# Designing a minibinder for an ATP-binding cassette protein from Klebsiella

The target is an ATP-binding cassette domain-containing protein from Klebsiella, possibly one domain of it.

Target sequence: LRRNIIAYVPQSEEIDWSFPVLVEDVVMMGRYGHMGMLRRAGKEDRRIVNDALERVDMLPYRHRQIGELSGGQKKRVFLARSIAQRGKVILLDEPFTGVDVNTEKKIITLLGELKVEGSTLVVSTHNL

Starting binder sequence: DFRIDGNLVILVFDEDDSDKDSRRKLFEAAIKVIAKYNGGDKEAVKELIELFQESDPNVEIIFE

The two are predicted to dock like this:
């Protein structure tokens, strides 16, 4: 399956990543729809991954295993994955549930940036 | 209940909605948003349908 238009950020992500799964590898998964059948990362894909991680303040963690991260850090990594996909529409399923106030503020700021950049954002939440 | 600010759509669900109901409503809203704000991009709708079917394979969305 190639998905390069719709990015989906699930409410919860069961960790079923093969060991070891690095933060940068999770974010690179957003590029798979752009890589063709062999799934070879290019220099541009790596740059996009690093830029996405920078936008969520997780670039210093790019070589860490995802299992070492807090829940809020994991949420930001998965958001970076959706950013790296560079889709036209981003679906966010309950992005604020279970995150602390600082992480919530970062997500809100990022959503504002994505909106200004022209991404269509569809966000579900039980919390106003 | 929902809020729209151009290319940002916020869906607010009741506290007692299940995760499955919330996900279904999110995908239904996304179809409407694509139709209204992205010119009815058929490839976007196809990706959305495929994504929804992966999460709930017993439900089909009629594309048209």
């Amino acid at each position: 399956l190639r998905r390069n238009i719709i990015a989906y950020v699930p409410q919860s992500e069961e960790i079923d990543w093969s060991f070891p799964v690095l933060v940068e590898d999770v974010v690179m998964m957003g590029r798979y729809g752009h890589m063709g059948m062999l799934r070879r990362a290019g220099k541009e894909d790596r740059r996009i991954v690093n830029d996405a991680l920078e936008r969520v303040d997780m670039l210093p963690y790019r070589h860490r295993q995802i299992g070492e991260l807090s829940g809020g850090q994991k949420k930001r990594v998965f958001l970076a994955r959706s950013i790296a996909q560079r889709g036209k529409v981003i679906l966010l399923d309950e992005p604020f549930t279970g995150v602390d106030v600082n992480t919530e503020k970062k997500i809100i700021t990022l959503l504002g940036e994505l909106k200004v950049e022209g991404s269509t954002l569809v966000v579900s939440t039980h919390n106003l | 209940d929902f809020r729209i600010d151009g290319n940002l759509v916020i869906l607010v669900f009741d506290e007692d909605d299940s995760d499955k109901d919330s996900r279904r409503k999110l995908f239904e809203a996304a179809i409407k948003v694509i139709a209204k704000y992205n010119g009815g991009d058929k490839e976007a709708v196809k990706e959305l349908i495929e994504l929804f079917q992966e999460s709930d394979p017993n439900v089909e969305i009629i594309f048209e």

Everything said here about structures, contacts and outcomes is computed by a model; none of it has been measured in an experiment.

## 1. E to A at position 15

What happens when the binder's loop residue E15 loses its charge and most of its side chain? The starting design is the first running best, and the model cannot settle on how it sits against the target, so no contact can be assigned to E15.

The mutation is expected to make no real difference, and the starting design stays the running best. A15 has no dependable contacts either, so the model offers no explanation.

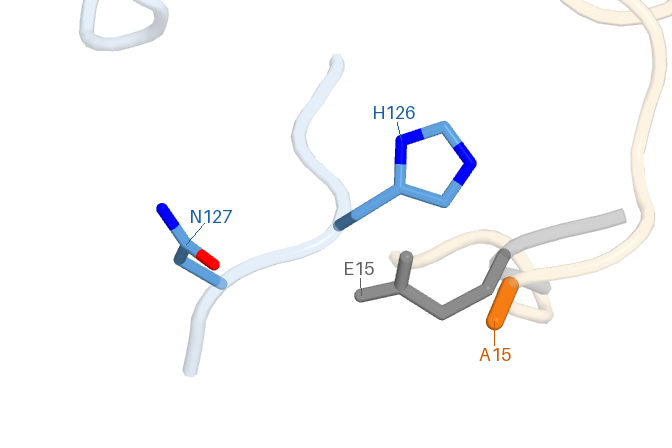
Close-up of E to A at position 15, with the old side chain gray, the new one orange, and the target's H126 and N127 blue. These views use one predicted model apiece and draw its polar contacts as dashes; a bond that most other predictions lack is treated as absent in the text.

## 2. L to Y at position 8

Would a larger, partly polar ring serve better than leucine on the binder's second strand? L8 also starts without a contact that can be trusted.

Little change is expected, and the mutation is not kept. Y8 is now modelled against the target's K115 and L121, but that contact alone does not lift the prediction.

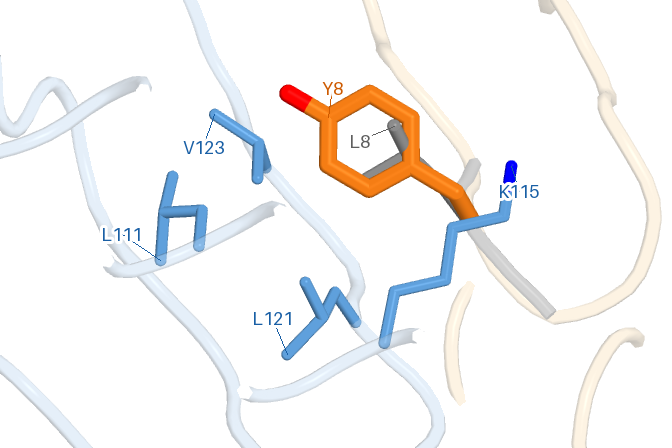
Close-up of L to Y at position 8, with the target's L111, K115, L121 and V123.

## 3. F to L at position 13

Can a smaller greasy side chain do the work of an aromatic one in the loop after strand 2? As with the previous two residues, F13 has no reliable placement.

This mutation is expected to help a great deal, and L13 joins the running best. L13 nestles against the target's E94, S124, T125 and H126, and its backbone pairs with that of T125. Leucine's smaller size probably suits this spot better than a bulky ring.

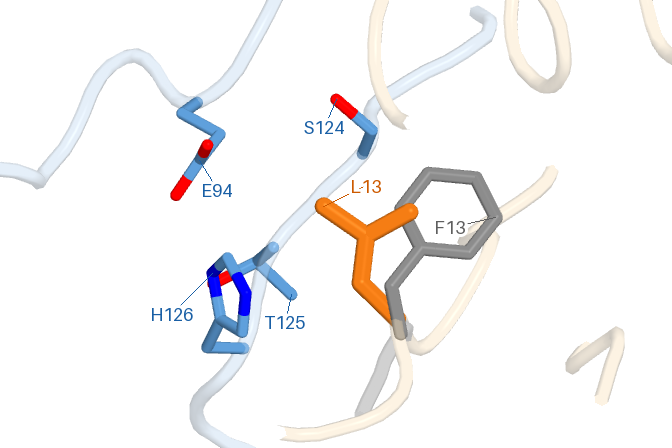
Close-up of F to L at position 13, with the target's E94, S124, T125 and H126.

## 4. L to P at position 11, D to V at position 17

What if proline enters strand 2 while a loop aspartate turns greasy? L11 pairs backbone to backbone with the target's V123 and T125 and rests on S124. D17 only brushes H126.

Together the two are expected to hurt badly, so neither is kept. P11 still touches V123 and S124, but the backbone pairing is gone. Proline has no backbone N-H to offer, which is a likely cause. V17 sits much as D17 did, though its share cannot be separated.

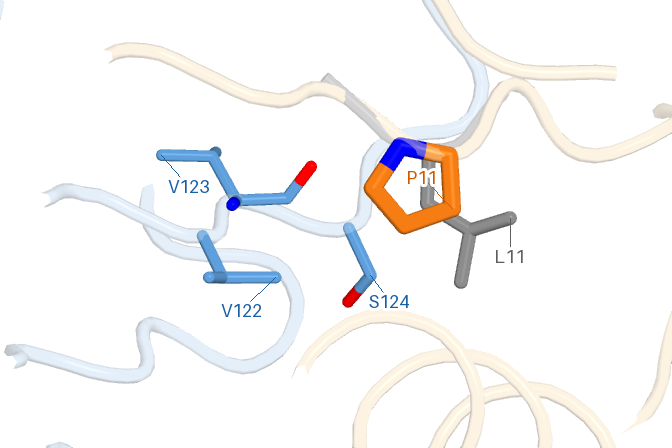
Close-up of L to P at position 11, with the target's V122, V123 and S124.

## 5. E to D at position 50

Does it matter if an acid on the binder's second helix becomes one carbon shorter? E50 lies at the edge of the target's L1 and R3.

No meaningful change is expected, and E50 stays. D50 keeps its light touch on R3 but loses L1, and the binder's D41 gives up a salt bridge with the target's K88. The negative charge at position 50 survives, which may be why so little changes.

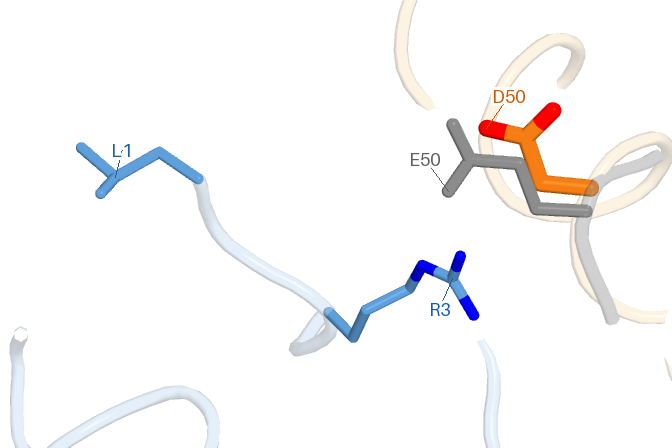
Close-up of E to D at position 50, with the target's L1 and R3.

## 6. F to V at position 2, N to F at position 38, L to I at position 51

What do three mutations do together, one on strand 1, one in a loop and one on helix 2? F2 has no steady contact with the target, N38 grazes V89 and T120, and L51 rests on Y8.

The set is expected to help, and all three mutations enter the running best. F38 now lies against the target's K88 and V89, and I51 reaches I6 as well as Y8, while V2 still touches nothing steadily. The added greasy contact is a plausible reason, but the trial cannot say which mutation matters. There are losses too: the binder's F27 drops Y8 and L91, and D41 its salt bridge with K88.

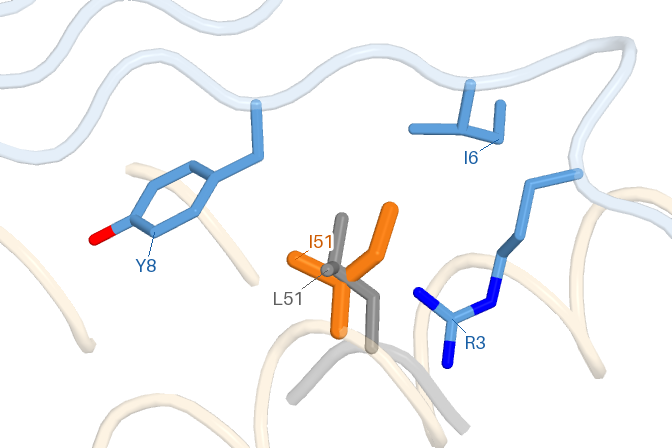
Close-up of L to I at position 51, with the target's R3, I6 and Y8.

## 7. L to R at position 13, D to F at position 14

Could a long positive side chain reach the target's acidic E94 from position 13, with an aromatic ring next door? L13 has the contacts described in trial 3, and D14 makes a hydrogen bond to H126 through its own backbone.

The pair is expected to hurt severely, and the running best is unchanged. The model no longer finds a settled pose, so all these contacts are lost. A large charged group probably fits poorly where leucine sat, but F14 may share the blame.

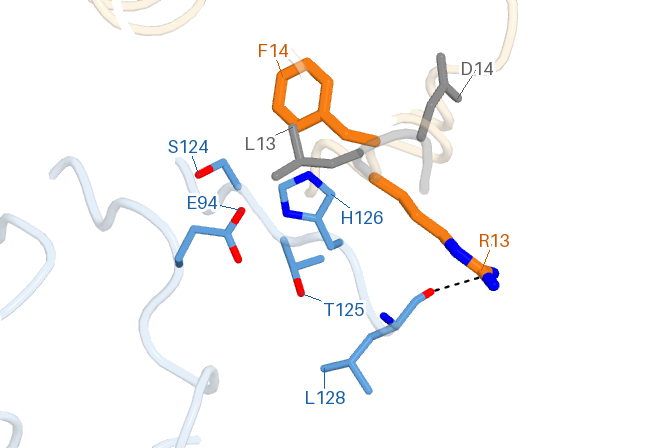
Close-up of L to R at position 13 and D to F at position 14, with the target's E94, S124, T125, H126 and L128.

## 8. E to K at position 15

What if the charge at loop position 15 is reversed? In the running best, E15 makes only a glancing contact with the target's H126.

The prediction hardly moves, and E15 remains. K15 has the same faint contact, and a side chain that does so little at the interface can probably change its charge cheaply.

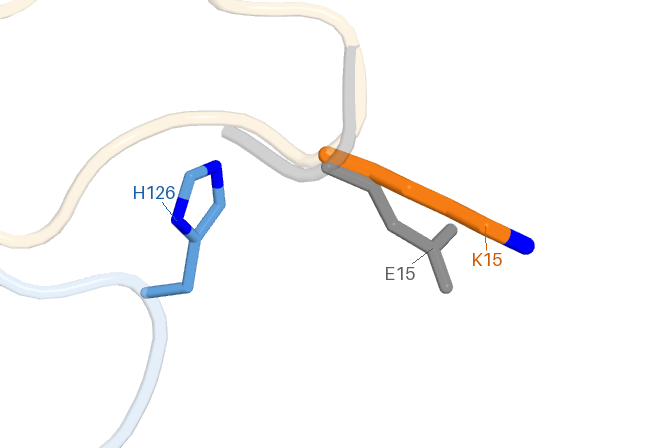
Close-up of E to K at position 15, with the target's H126.

## 9. D to E at position 14, S to A at position 22

How much rests on a loop acid's length and a helix serine's hydroxyl? D14 holds H126 through its backbone, while S22, on helix 1, hydrogen-bonds to the target's D93 and S124.

The two together are expected to leave the design about where it was, and neither is adopted. E14 keeps the backbone bond, which does not depend on the side chain. A22 cannot make the serine's hydrogen bonds and only skims D93 and E94. Small contacts gained elsewhere, such as F38 against T120, may offset that loss.

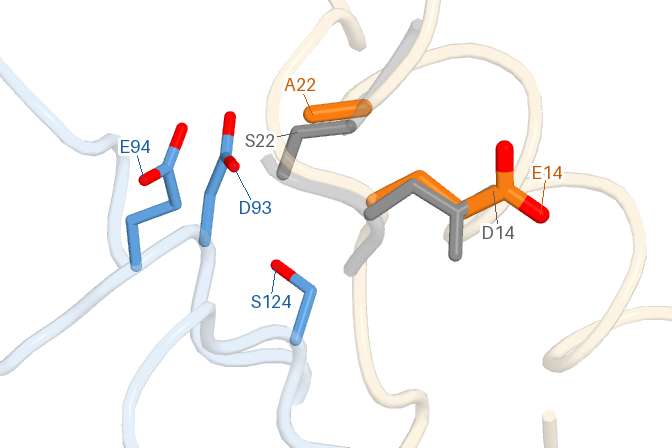
Close-up of S to A at position 22 and D to E at position 14, with the target's D93, E94 and S124.

## 10. L to E at position 13, L to F at position 26, E to R at position 50

What follows when an acid replaces L13, a ring replaces L26 and a positive charge replaces E50? L13 sits as before. L26, on helix 1, lies against the target's Y8, L91, D93 and V122, and E50 now forms a salt bridge with R3.

The trio is expected to hurt badly, and the running best stands. E13 keeps its backbone pairing but brings a negative charge near D93 and E94, and R50 comes close to the positive R2. Like charges at both places are a probable cause. F26 swaps Y8 and D93 for S124, with an effect that cannot be isolated.

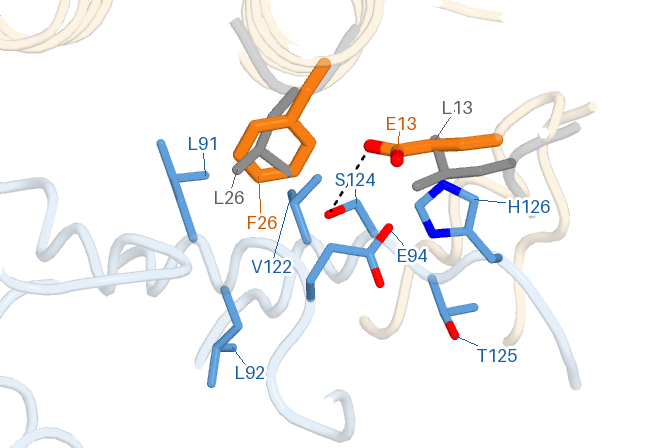
Close-up of L to F at position 26 and L to E at position 13, with the target's L91, L92, E94, V122, S124, T125 and H126.

## 11. D to G at position 5, L to V at position 11, D to E at position 19

Can the binder give up an acid on strand 1, trim a strand 2 side chain and lengthen an acid on helix 1? D5 forms a salt bridge with the target's K115, L11 pairs with V123 and T125, and D19 sits uneasily near the like-charged E94.

Taken together, these mutations are predicted to be roughly neutral, and none is carried forward. G5 loses K115 altogether, V11 keeps every contact of L11, and E19 moves onto Q11. Relief at position 19 may balance the lost salt bridge, though the trial cannot show it.

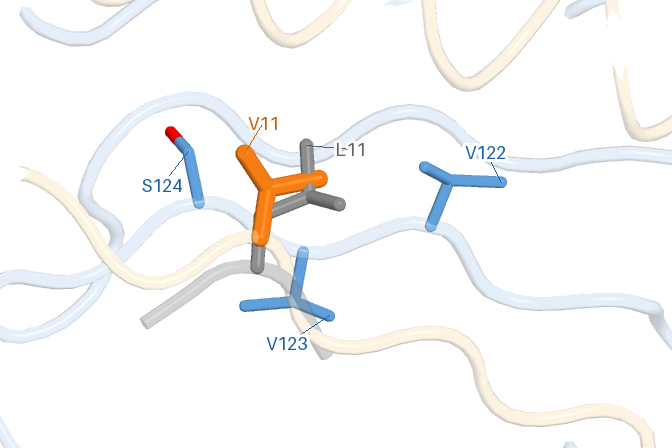
Close-up of L to V at position 11, with the target's V122, V123 and S124.

## 12. L to K at position 13, S to T at position 55

Does lysine fare differently from arginine at position 13, here alongside a small change on helix 2? L13 keeps its usual contacts, and S55 merely grazes the target's Y8.

The pair is expected to hurt, though less than the severe cases, and it is dropped. K13 gains a salt bridge with E94 and keeps the backbone pairing, but loses S124. T55 behaves like S55. The new charge pair seemingly does not repay the loss of a compact greasy side chain.

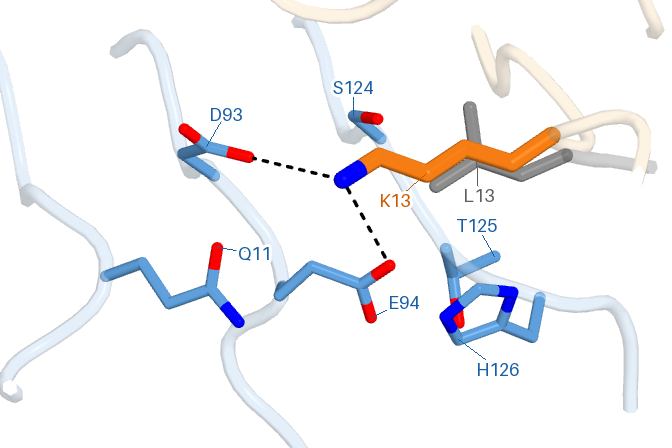
Close-up of L to K at position 13, with the target's Q11, D93, E94, S124, T125 and H126.

## 13. L to Y at position 26

What does tyrosine do at position 26, with nothing else altered? L26 fills a mostly greasy patch formed by the target's Y8, L91, D93 and V122.

On its own, this mutation is expected to do great harm, so L26 stays. Y26 even gains hydrogen bonds to the backbone of L92 and V122, but it leaves Y8, and S22 loses its bonds to D93 and S124. The bulkier, more polar side chain probably disturbs its surroundings more than its new bonds repay.

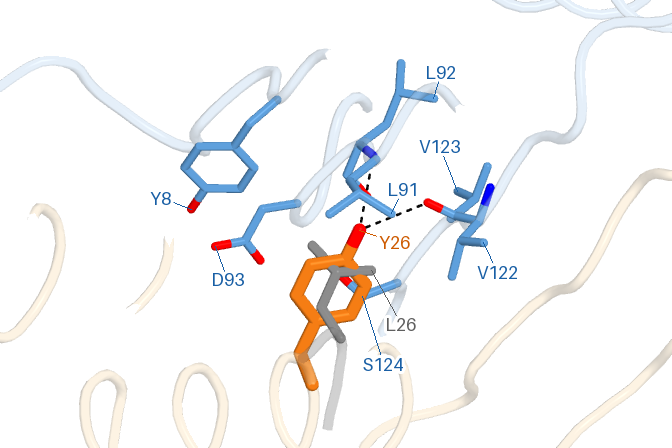
Close-up of L to Y at position 26, with the target's Y8, L91, L92, D93, V122, V123 and S124.

## 14. A to Q at position 29, L to V at position 48

What if helix 1 gains a longer polar side chain while helix 2 gets a slightly smaller greasy one? A29 hardly meets the target's V122, and L48 lightly touches I6 and L91.

The pair is expected to help, and both mutations join the running best. Q29 now rests on V122 and V48 on I6, while F27 regains Y8 and L91. Fuller contact is the likely reason, with the credit undivided.

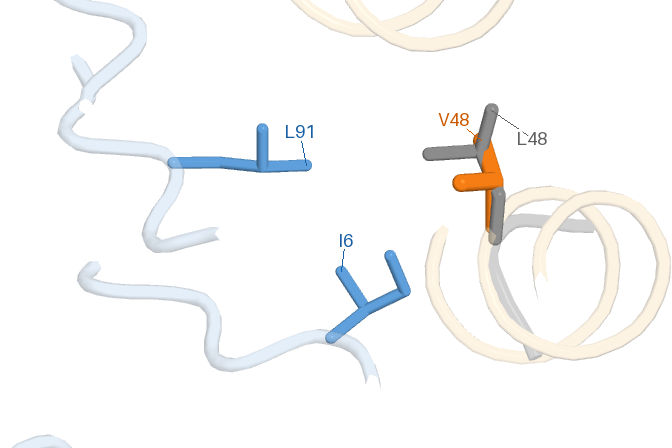
Close-up of L to V at position 48, with the target's I6 and L91.

## 15. I to V at position 10, E to V at position 47

Can helix 2 do without its acid at position 47, while I10 on strand 2 is trimmed? I10 has only marginal contact with V123 and T125. E47 lies along the target's R3, I5 and I6, and its side chain hydrogen-bonds to the backbone of N4, I5 and I6.

Serious harm is expected, and both are rejected. The pose becomes unsettled. Valine cannot make E47's hydrogen bonds, which probably matters more than the mild change at position 10, but the two were not tested apart.

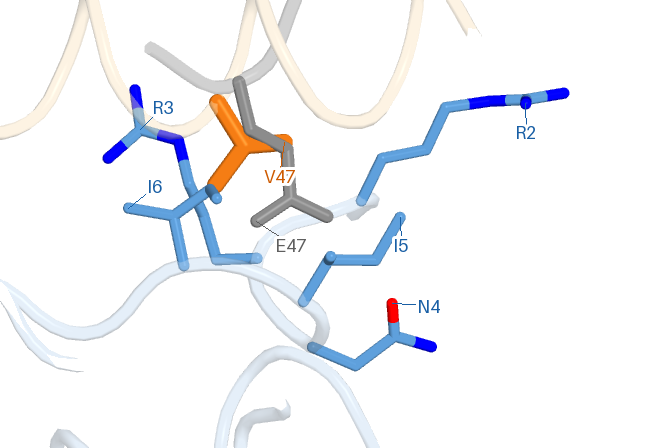
Close-up of E to V at position 47, the variant laid onto the earlier design's pose, with the target's R2, R3, N4, I5 and I6.

## 16. L to N at position 13, R to K at position 23, V to Y at position 33

What if position 13 becomes small and polar, while two helix 1 residues change as well? L13 is placed as before, R23 forms a salt bridge with the target's E14, and V33 skirts T120 and V122.

The combination is expected to hurt greatly, and the running best holds. N13 keeps T125 and H126 but loses E94 and S124, K23 preserves the salt bridge, and Y33 has no steady contact. Asparagine's polarity is a reasonable suspect, without proof that it acts alone.

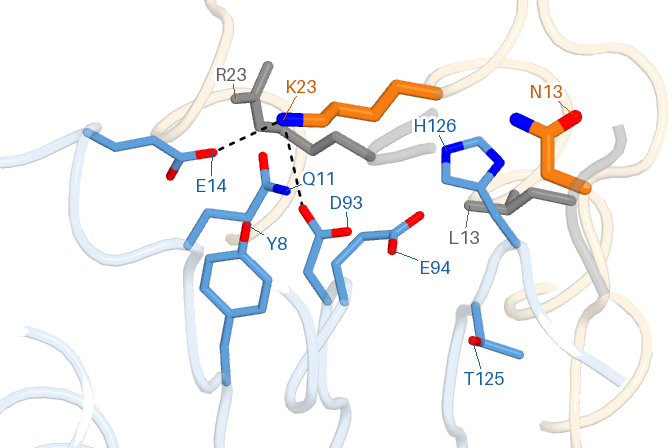
Close-up of L to N at position 13 and R to K at position 23, with the target's Y8, Q11, E14, D93, E94, T125 and H126.

## 17. L to I at position 8, F to Y at position 27, I to A at position 34

How do three modest-looking changes to greasy residues combine? L8 rests on the target's K115 and L121, F27 on Y8 and L91, and I34 just reaches I6.

A large loss is expected, and none of the three is kept. No settled pose remains, so the contacts cannot show which mutation is responsible.

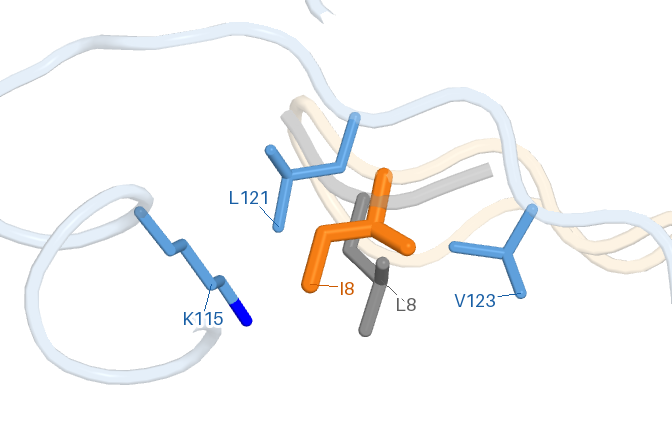
Close-up of L to I at position 8, with the target's K115, L121 and V123.

## The final design

The overall best is the running best left by trial 14. It carries F to L at 13, F to V at 2, N to F at 38, L to I at 51, A to Q at 29 and L to V at 48, and is predicted to be far better than the starting design.

Final binder sequence: DVRIDGNLVILVLDEDDSDKDSRRKLFEQAIKVIAKYFGGDKEAVKEVIEIFQESDPNVEIIFE

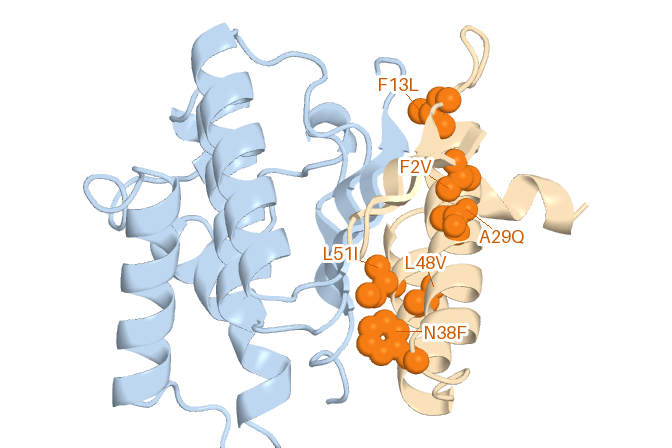
The whole final complex, with the target pale blue, the binder pale orange, and the side chains that differ from the start as orange spheres.

## What this target wants from a binder

The predictions favor a compact greasy side chain at position 13, against the target's E94, S124, T125 and H126. Leucine beats phenylalanine there in a clean comparison, and the sets containing R, E, K or N all do worse. Position 26 also favors leucine: tyrosine alone is harmful, and phenylalanine appears only in a losing set.

Strand 2 should stay free to pair with the target's V123 and T125, so proline at position 11 is best avoided, while valine there seems tolerable. Greasy contacts at 27, 38, 48 and 51 cover Y8, L91, V89 and I6, though their separate values are untested.

Charge should complement the target. Acids at 47, 50 and 54 suit the stretch around R3, and a positive residue at 23 suits E14. Extra negative charge near D93 and E94 looks risky. Position 15 is forgiving, leaving room for changes made for other reasons.